Mutating a nanobody against a bacterial thioesterase domain-containing protein

The target was a bacterial thioesterase domain-containing protein, with this sequence: MHWHETNVTVRFNEADQWGMVWYANYFAYVEVARTEVLESVDLLPNQLVDLGFIAPIIHLECDYKAPARYNQKLTVRLTLLPQDVARLVFAFEIVDAEDRTCMVRGSTHQVLLKSNGTMVYKLKGELEKRIHRLARYFEVGTMH

The starting nanobody, numbered sequentially along its chain, was: EVQLVESGGGLVQAGGSLRLSCVASGIIVEDNLLAWYRQPPGNERDWVATIWINETFYADSVKGRFTVSRDNAKNTLYLQMNSLEPEDTATYYCWDYHNEIWGQGTLVTVSS

Backbone model:
């Protein structure tokens, strides 16, 4: 199991009136990491649509351990969890880039659907190939 | 030094139950992404279950029969195995994703 790491710096407009990162902005940092990985295996949203699929987020978890602040340097750590269904579950941590103190941690859950909204029960074709490349990047075992 | 020590394996009849333990040192189980894997005799190591924060995930072959949990006060990861089948015969390992370390394993044998 491999972690993908991305560095981000907290911008002024990402902090609230208490100088702390607004709780929702942590998902924007996670999105940076997810986008880097998904691009590397040709699974960006537009690339999925071109194959006739969509992958909406259906569930998010976030555990807020410590506040991040303006101009703080953070490392987003991302990995893919094993799943037996046509779902993508990413586990994440956002840590201080220097001392590795955990700011937030959680998961994002996506379901794989055909563009008409029906479930994908079994991976096949080009979608299967790209999902297998994603799994190999994270050194995850067999995915369905 | 990070160590994971599994225990609770043994011989059990089909339909029986066992609870495996993985005692951790050098990490805090609540803070780490942890999993159970198993290696059947003569086969490769297979994923069984994962626990992350309050989320649990299971392989289809064990779903509904096995439960992963932890006791943070004892710094211990558990695998409760119910309705055991001969196909569950394996050496069971706990795995820490953060440090990339295995325990030494505990053997479970399920007889017909």
């Amino acid at each position: 199991m491999h972690w993908h790491e991305t560095n981000v710096t907290v911008r002024f407009n990402e902090a609230d009136q208490w100088g702390m990162v607004w709780y929702a902005n942590y998902f924007a940092y996670v999105e940076v990491a997810r986008t880097e990985v998904l691009e590397s295996v040709d699974l960006l949203p537009n690339q999925l649509v071109d194959l006739g699929f969509i992958a909406p987020i259906i569930h998010l978890e976030c555990d807020y351990k410590a506040p991040a602040r303006y101009n703080q340097k953070l490392t987003v750590r991302l990995t893919l969890l094993p799943q037996d269904v046509a779902r993508l579950v990413f586990a994440f941590e956002i840590v201080d880039a220097e001392d590795r103190t955990c700011m937030v941690r959680g998961s994002t859950h996506q379901v794989l659907l055909k563009s008409n909204g029906t479930m994908v029960y079994k991976l096949k074709g080009e979608l299967e190939k790209r999902i297998h490349r994603l799994a190999r990047y994270f050194e995850v075992g067999t995915m369905h | 030094e990070v160590q994971l020590v599994e225990s609770g394996g043994g011989l059990v009849q089909a339909g029986g139950s066992l609870r495996l333990s993985c005692v951790a040192s050098g990490i805090i189980v609540e803070d780490n992404l942890l999993a159970w894997y198993r290696q059947p005799p003569g086969n490769e190591r297979d994923w069984v279950a994962t626990i992350w924060i309050n989320e649990t995930f299971y392989a289809d072959s064990v779903k509904g029969r096995f439960t992963v949990s932890r006791d943070n006060a004892k710094n211990t990861l558990y695998l409760q195995m119910n309705s055991l089948e001969p196909e569950d015969t394996a050496t069971y390992y706990c795995w820490d994703y953060h440090n990339e370390i295995w325990g030494q394993g505990t053997l479970v044998t399920v007889s017909s």

Every structure and every effect on binding was computed rather than measured.

In the first trial, L33S+E55L reduced predicted binding. Leu33 in CDR1 had rested against the target's Trp3 and Leu81, whereas serine only grazed its Arg105. In CDR2, leucine gave up the hydrogen bonds from Glu55 to the target's Ser107 and His109. The nanobody also shifted on the surface, and either mutation could have been responsible. The starting design remained the parent.

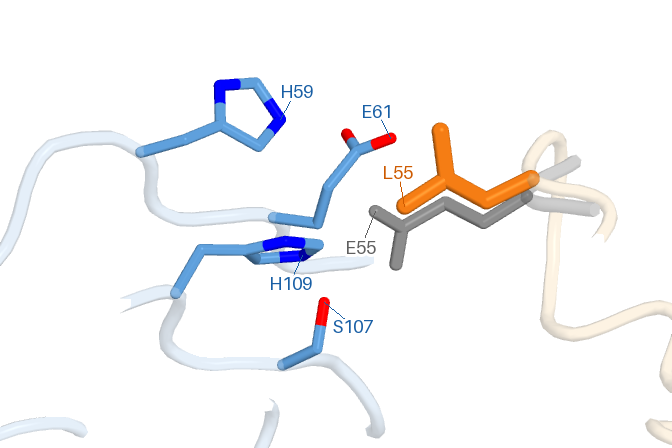
E55L is shown with the old side chain in gray, the new one in orange, and the target's His59, Glu61, Ser107 and His109 in blue. Only one of the repeated predictions is pictured each time, with dashes for its possible hydrogen bonds; the discussion ignores those that don't recur across predictions.

With E55N alone, predicted affinity decreased sharply. The binder's Glu55 sat close to the target's Glu61, and asparagine replaced that meeting of like charges with a hydrogen bond. However, the shorter side chain no longer bonded to Ser107 and His109 on a target strand. Those bonds apparently outweighed any repulsion, and the glutamate stayed.

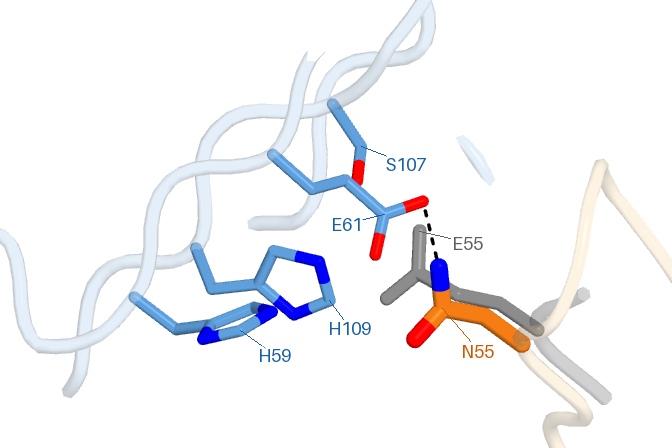
E55N is shown beside the target's His59, Glu61, Ser107 and His109.

E100K, a charge reversal in CDR3, was predicted to be neutral and was not kept. Glu100 only brushed the target's Met1, and lysine brushed Met1 and His2. With so little contact, the sign of the charge probably mattered little.

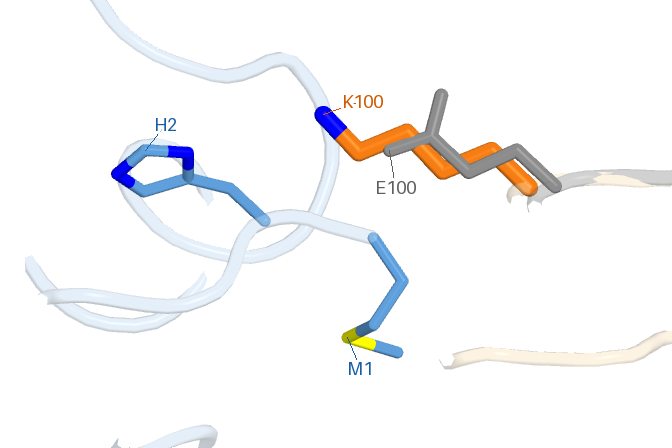
E100K is shown near the target's Met1 and His2.

Next, W52Y+F57Y came out far behind in the prediction. In the parent's CDR2, Trp52 lay against the target's Ala91, Glu93 and Arg105 and hydrogen-bonded to the backbone of its Gly106. The binder's Phe57 covered the target's Leu81, Val89 and His109. Although both positions stayed aromatic, the mutant could not be placed reliably on the target, so there were no new contacts to interpret.

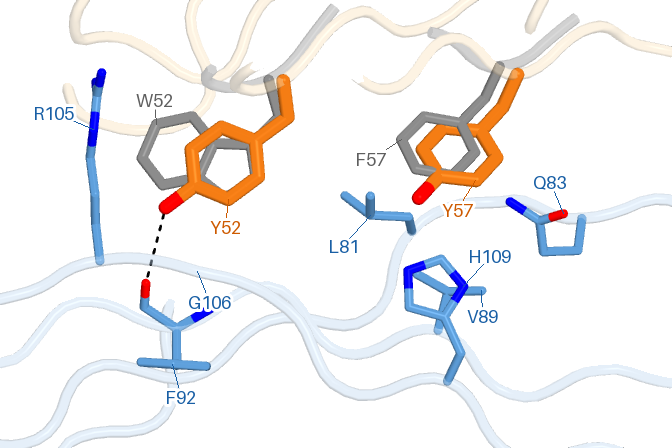
W52Y+F57Y is shown among target residues including Leu81, Val89, Arg105, Gly106 and His109.

F57Y+H98S underperformed badly in silico. It added a hydroxyl to a ring in largely nonpolar surroundings and removed His98 of CDR3, which had leaned on the target's Trp3 and Glu93 and hydrogen-bonded to the latter. No trustworthy complex emerged to show which change mattered more.

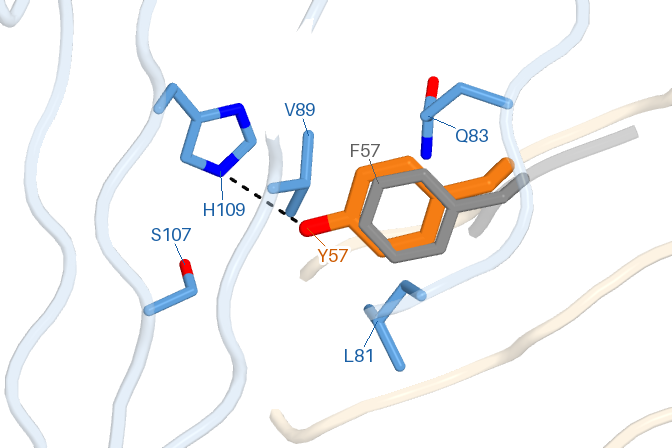
F57Y is shown with the target's Leu81, Gln83, Val89, Ser107 and His109.

W52Y+H98N was predicted to be strongly deleterious. The binder's Trp52 and His98 had both touched the target's Glu93, and both became smaller. Their replacements could still form hydrogen bonds, so ring size and shape may have mattered, but the modelled complex was too uncertain to say. The parent was still the starting design.

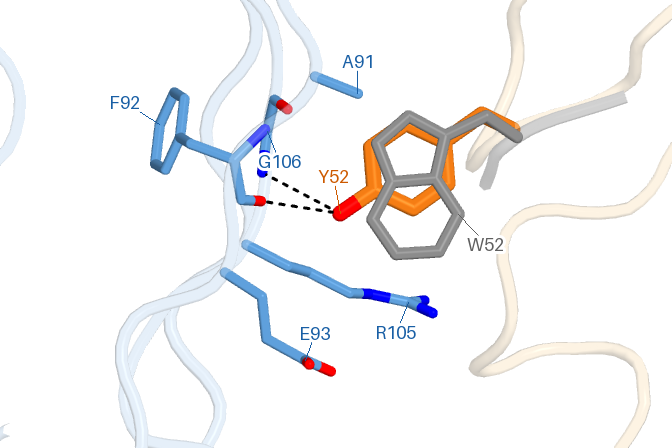
W52Y is shown with the target's Ala91, Phe92, Glu93, Arg105 and Gly106.

With N54R, predicted affinity increased. Asn54 in CDR2 had made no lasting contact, while the long, positive arginine formed salt bridges with Glu61 and Asp63 on a target strand. The binder's Asp31 also gained a backbone hydrogen bond to the target's Arg105. An idle position now complemented an acidic patch, which probably explained the gain, and this design became the parent.

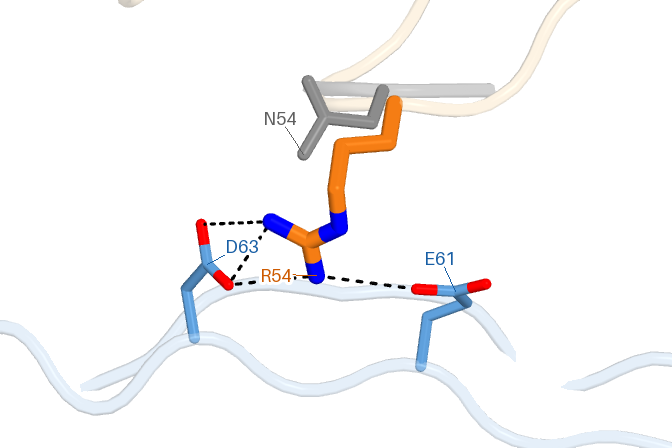
N54R is shown beside the target's Glu61 and Asp63.

I53D+Y97H outperformed that parent in silico. Ile53 in CDR2 had simply rested on the target's Arg105. Aspartate kept that contact and added a salt bridge, although it also came close to the target's negative Asp63. In CDR3, Tyr97 had touched the target's Met1 and made a backbone hydrogen bond with its Trp3. Histidine fitted against the target's Met1, His2, Trp3 and Thr79, hydrogen-bonding to the threonine.

Meanwhile, the binder's Asp31 lost its backbone bond, and its His98 stopped packing against the target's Glu93. Either mutation could have supplied the net gain, and both were carried forward.

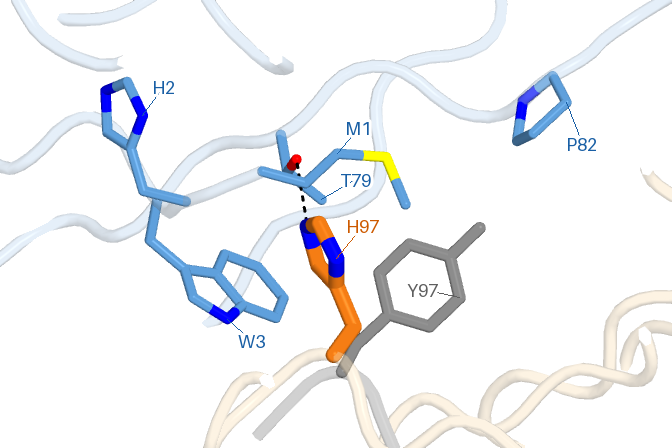
Y97H is shown with the target's Met1, His2, Trp3, Thr79 and Pro82.

R54N+E100L greatly reduced predicted binding. Restoring asparagine removed the arginine that paired with the target's Asp63, and leucine put a nonpolar group near the target's N-terminus. Losing the salt bridge was a plausible cause, given the earlier result with N54R, but without a dependable structure the leucine could not be ruled out.

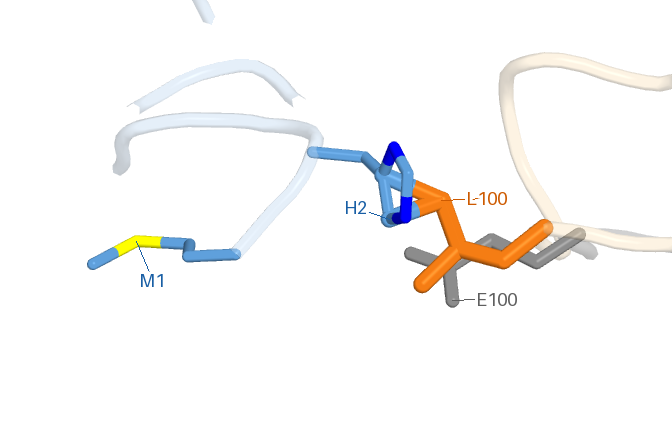
E100L is shown near the target's Met1 and His2.

For D31Y+H98V, predicted affinity fell steeply. Asp31 in CDR1 had formed a salt bridge with the target's Arg105, and the binder's His98 had met the target's Trp3 and bonded to its Glu93. Tyrosine lacked the charge for the first role, and valine the polar ring for the second. Either loss could have hurt, and the mutant's position on the target was unresolved.

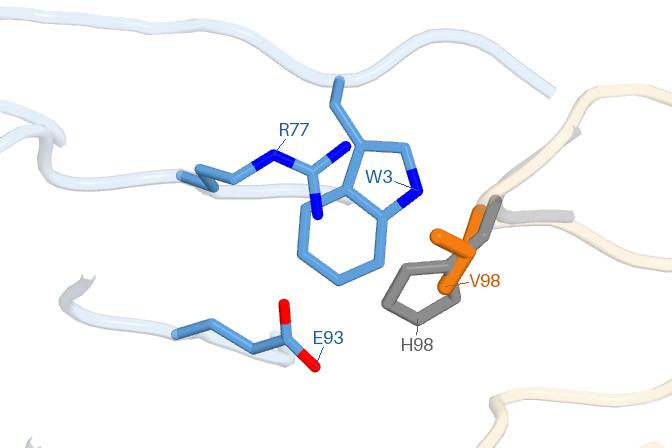
H98V is shown with the target's Trp3, Arg77 and Glu93.

L33D+F57L finished far behind the parent in the prediction. The binder's Leu33 and Phe57 both touched the target's Leu81, on a nonpolar surface that included Trp3 and Val89. Burying a charge there would be costly, and leucine offered less surface than a phenyl ring. These remained inferences, since no convincing binding arrangement was found.

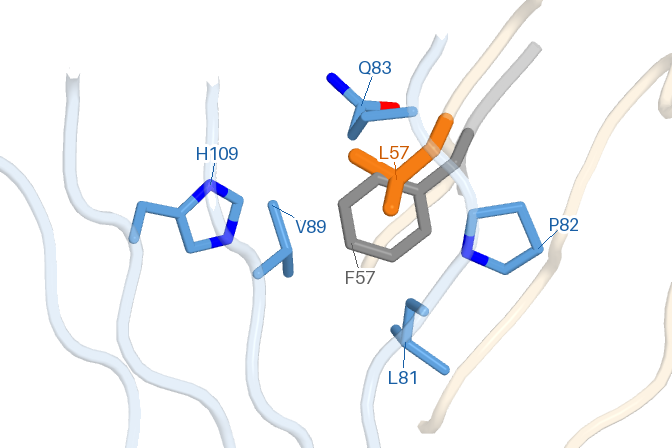
F57L is shown with the target's Leu81, Pro82, Gln83, Val89 and His109.

H97Y+E100F underperformed by a wide margin in silico. It removed the histidine that bonded to the target's Thr79 and put bulkier rings into CDR3 near the target's N-terminus. Tyrosine had been accommodated at position 97 in earlier parents, so its return did not readily explain why this complex could not be modelled with confidence. The parent was retained.

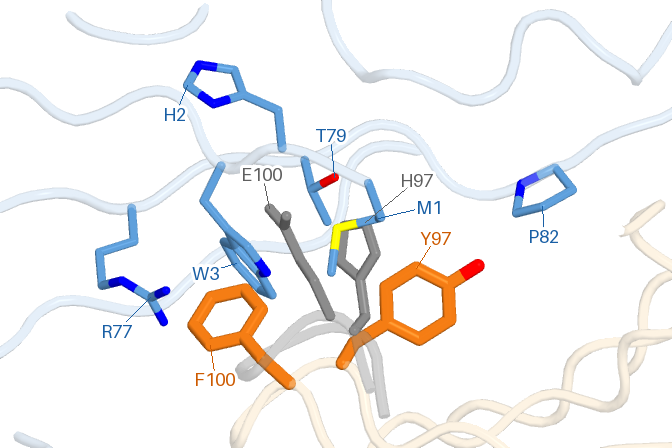
H97Y+E100F is shown with the target's Met1, His2, Trp3, Arg77, Thr79 and Pro82.

N32H+E100Q improved predicted binding. Position 32 in CDR1 made no steady contact as either asparagine or histidine. Where the binder's Glu100 had only skimmed the target's N-terminus, glutamine settled against its His2 and hydrogen-bonded to it. Elsewhere, the binder's Trp52 lost a contact with the target's Trp3. The neutral amide offered the more visible explanation, but it was not tested alone. Both mutations passed into the new parent.

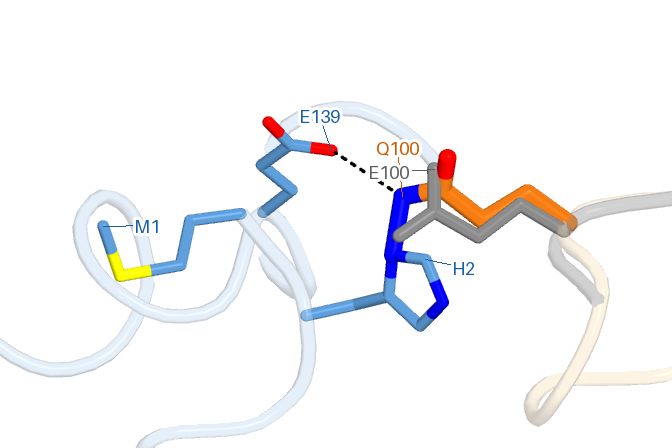
E100Q is shown with the target's Met1, His2 and Glu139.

W52Y+H97L was predicted to be highly deleterious. The binder's Tyr52 still touched the target's Ala91 and Arg105, but exchanged the bond to the Gly106 backbone for bonds to the Phe92 backbone and Glu93. The binder's Leu97 kept its packing yet could not hydrogen-bond to the target's Thr79, and its Leu33 came away from the target's Trp3 and Leu81. The new bonds apparently did not make up for these losses.

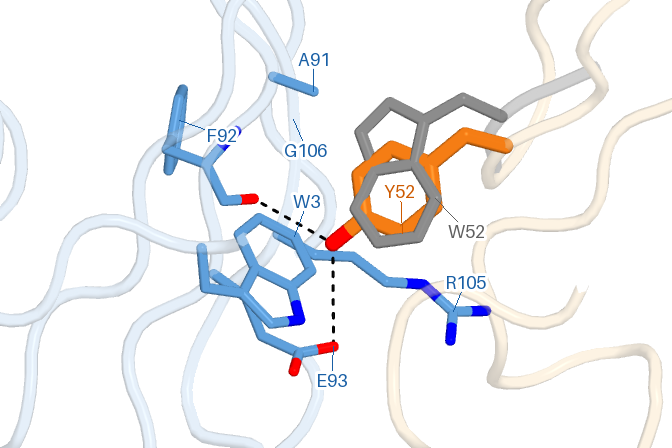
W52Y is shown with the target's Trp3, Ala91, Phe92, Glu93, Arg105 and Gly106.

E55H brought a large decrease in predicted affinity. Like asparagine before it, histidine hydrogen-bonded to the target's Glu61 and let go of Ser107 and His109. Nearby, the binder's Arg54 regained a salt bridge with the target's Glu61, but Asp53 of the same loop approached that negative charge and lost its packing against the target's Asp63 and Arg105. The glutamate's hydrogen bonds again seemed important, perhaps for positioning CDR2.

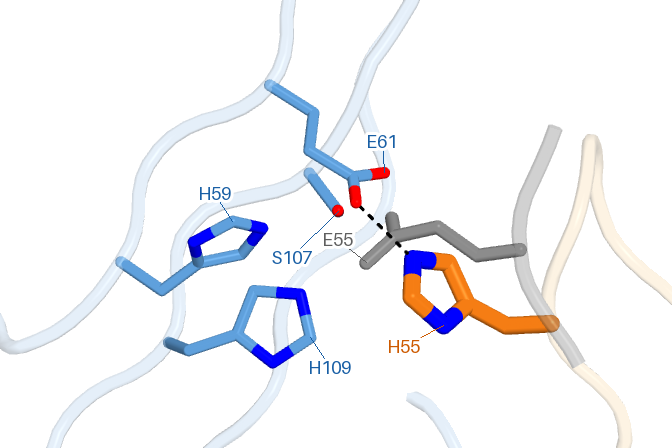
E55H is shown beside the target's His59, Glu61, Ser107 and His109.

D31S+F57Y came out behind in the prediction. The binder's Ser31 hardly reached the target's Arg105, and the salt bridge was gone. Its Tyr57 kept the phenylalanine's packing and added a hydrogen bond to the target's His109. The contacts pointed to the lost charge, although a cost from the added hydroxyl could not be excluded.

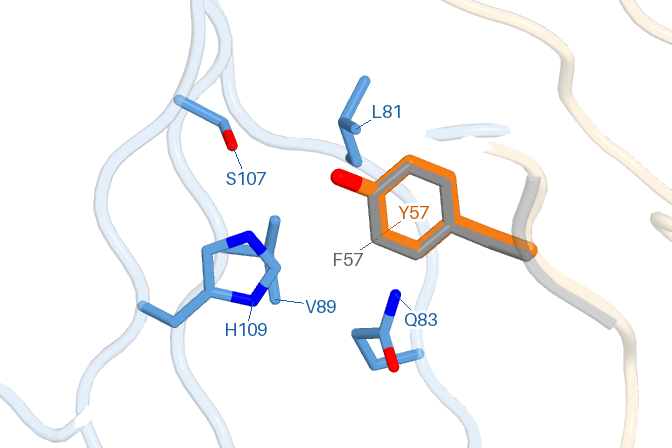
F57Y is shown among the target's Leu81, Gln83, Val89, Ser107 and His109.

With E55S+H97T, predicted binding was reduced, and the parent stood. Serine bonded to the target's Glu61 instead of Ser107 and His109. Threonine touched the target's Met1 and Trp3 but lost His2 and Thr79. Both smaller side chains thus gave up hydrogen bonds present in the parent, and both may have contributed.

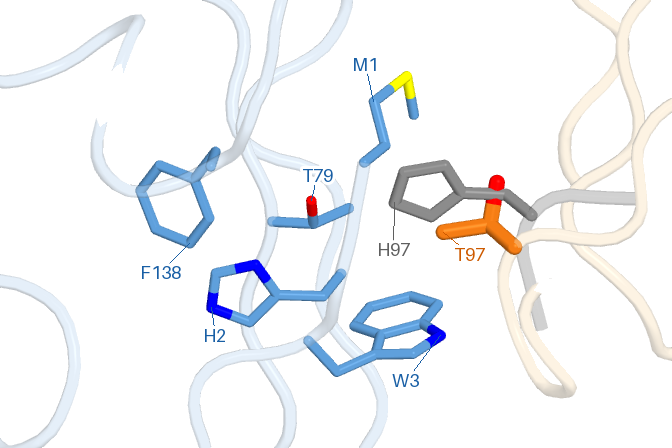
H97T is shown with the target's Met1, His2, Trp3, Thr79 and Phe138.

The best design overall carried N32H+I53D+N54R+Y97H+E100Q. It far outperformed the starting nanobody in silico, and its interface was modelled with confidence.

Its sequence was: EVQLVESGGGLVQAGGSLRLSCVASGIIVEDHLLAWYRQPPGNERDWVATIWDRETFYADSVKGRFTVSRDNAKNTLYLQMNSLEPEDTATYYCWDHHNQIWGQGTLVTVSS

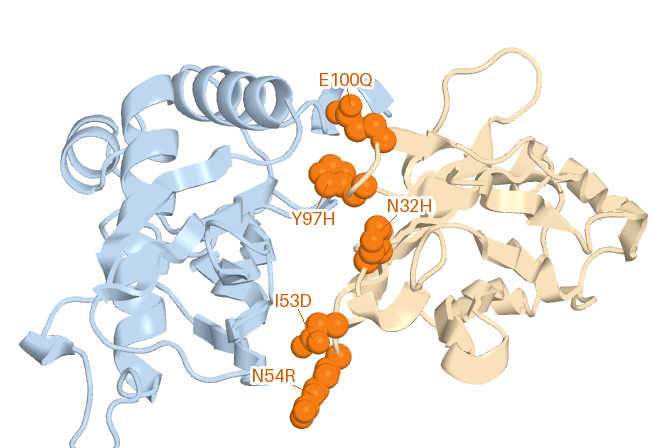
The whole final complex is shown with the target in pale blue, the binder in pale orange, and the side chains that differ from the start as orange spheres.

So what did this target want from a binder? The predictions favored a matched pattern of charges along its strands, with the binder's acidic Asp31 and Asp53 facing the target's Arg105, and the binder's basic Arg54 facing the target's Asp63. They also favored glutamate at binder position 55, bonded to the target's Ser107 and His109 despite a like charge nearby. In CDR3, they favored polar side chains that could both pack and hydrogen-bond, with His97, His98 and Gln100 bonding to the target's Thr79, Glu93 and His2, respectively.

The favored designs also kept their nonpolar contacts. The binder's Leu33 and Phe57 covered the surface around the target's Leu81, and its Trp52 lay over the target's Ala91, Glu93 and Arg105, although these positions were only mutated in pairs. Framework residues Tyr37, Trp47, Asp60 and Trp102 added contacts that were never tested.

The predictions argued most directly against replacing Glu55. Less directly, they argued against shrinking Trp52 or His98, altering Phe57, making position 33 polar, removing the binder's salt-bridging charges, or putting a large nonpolar residue at position 100. A new hydrogen bond did not improve predicted binding here when the same design gave up one of these anchors.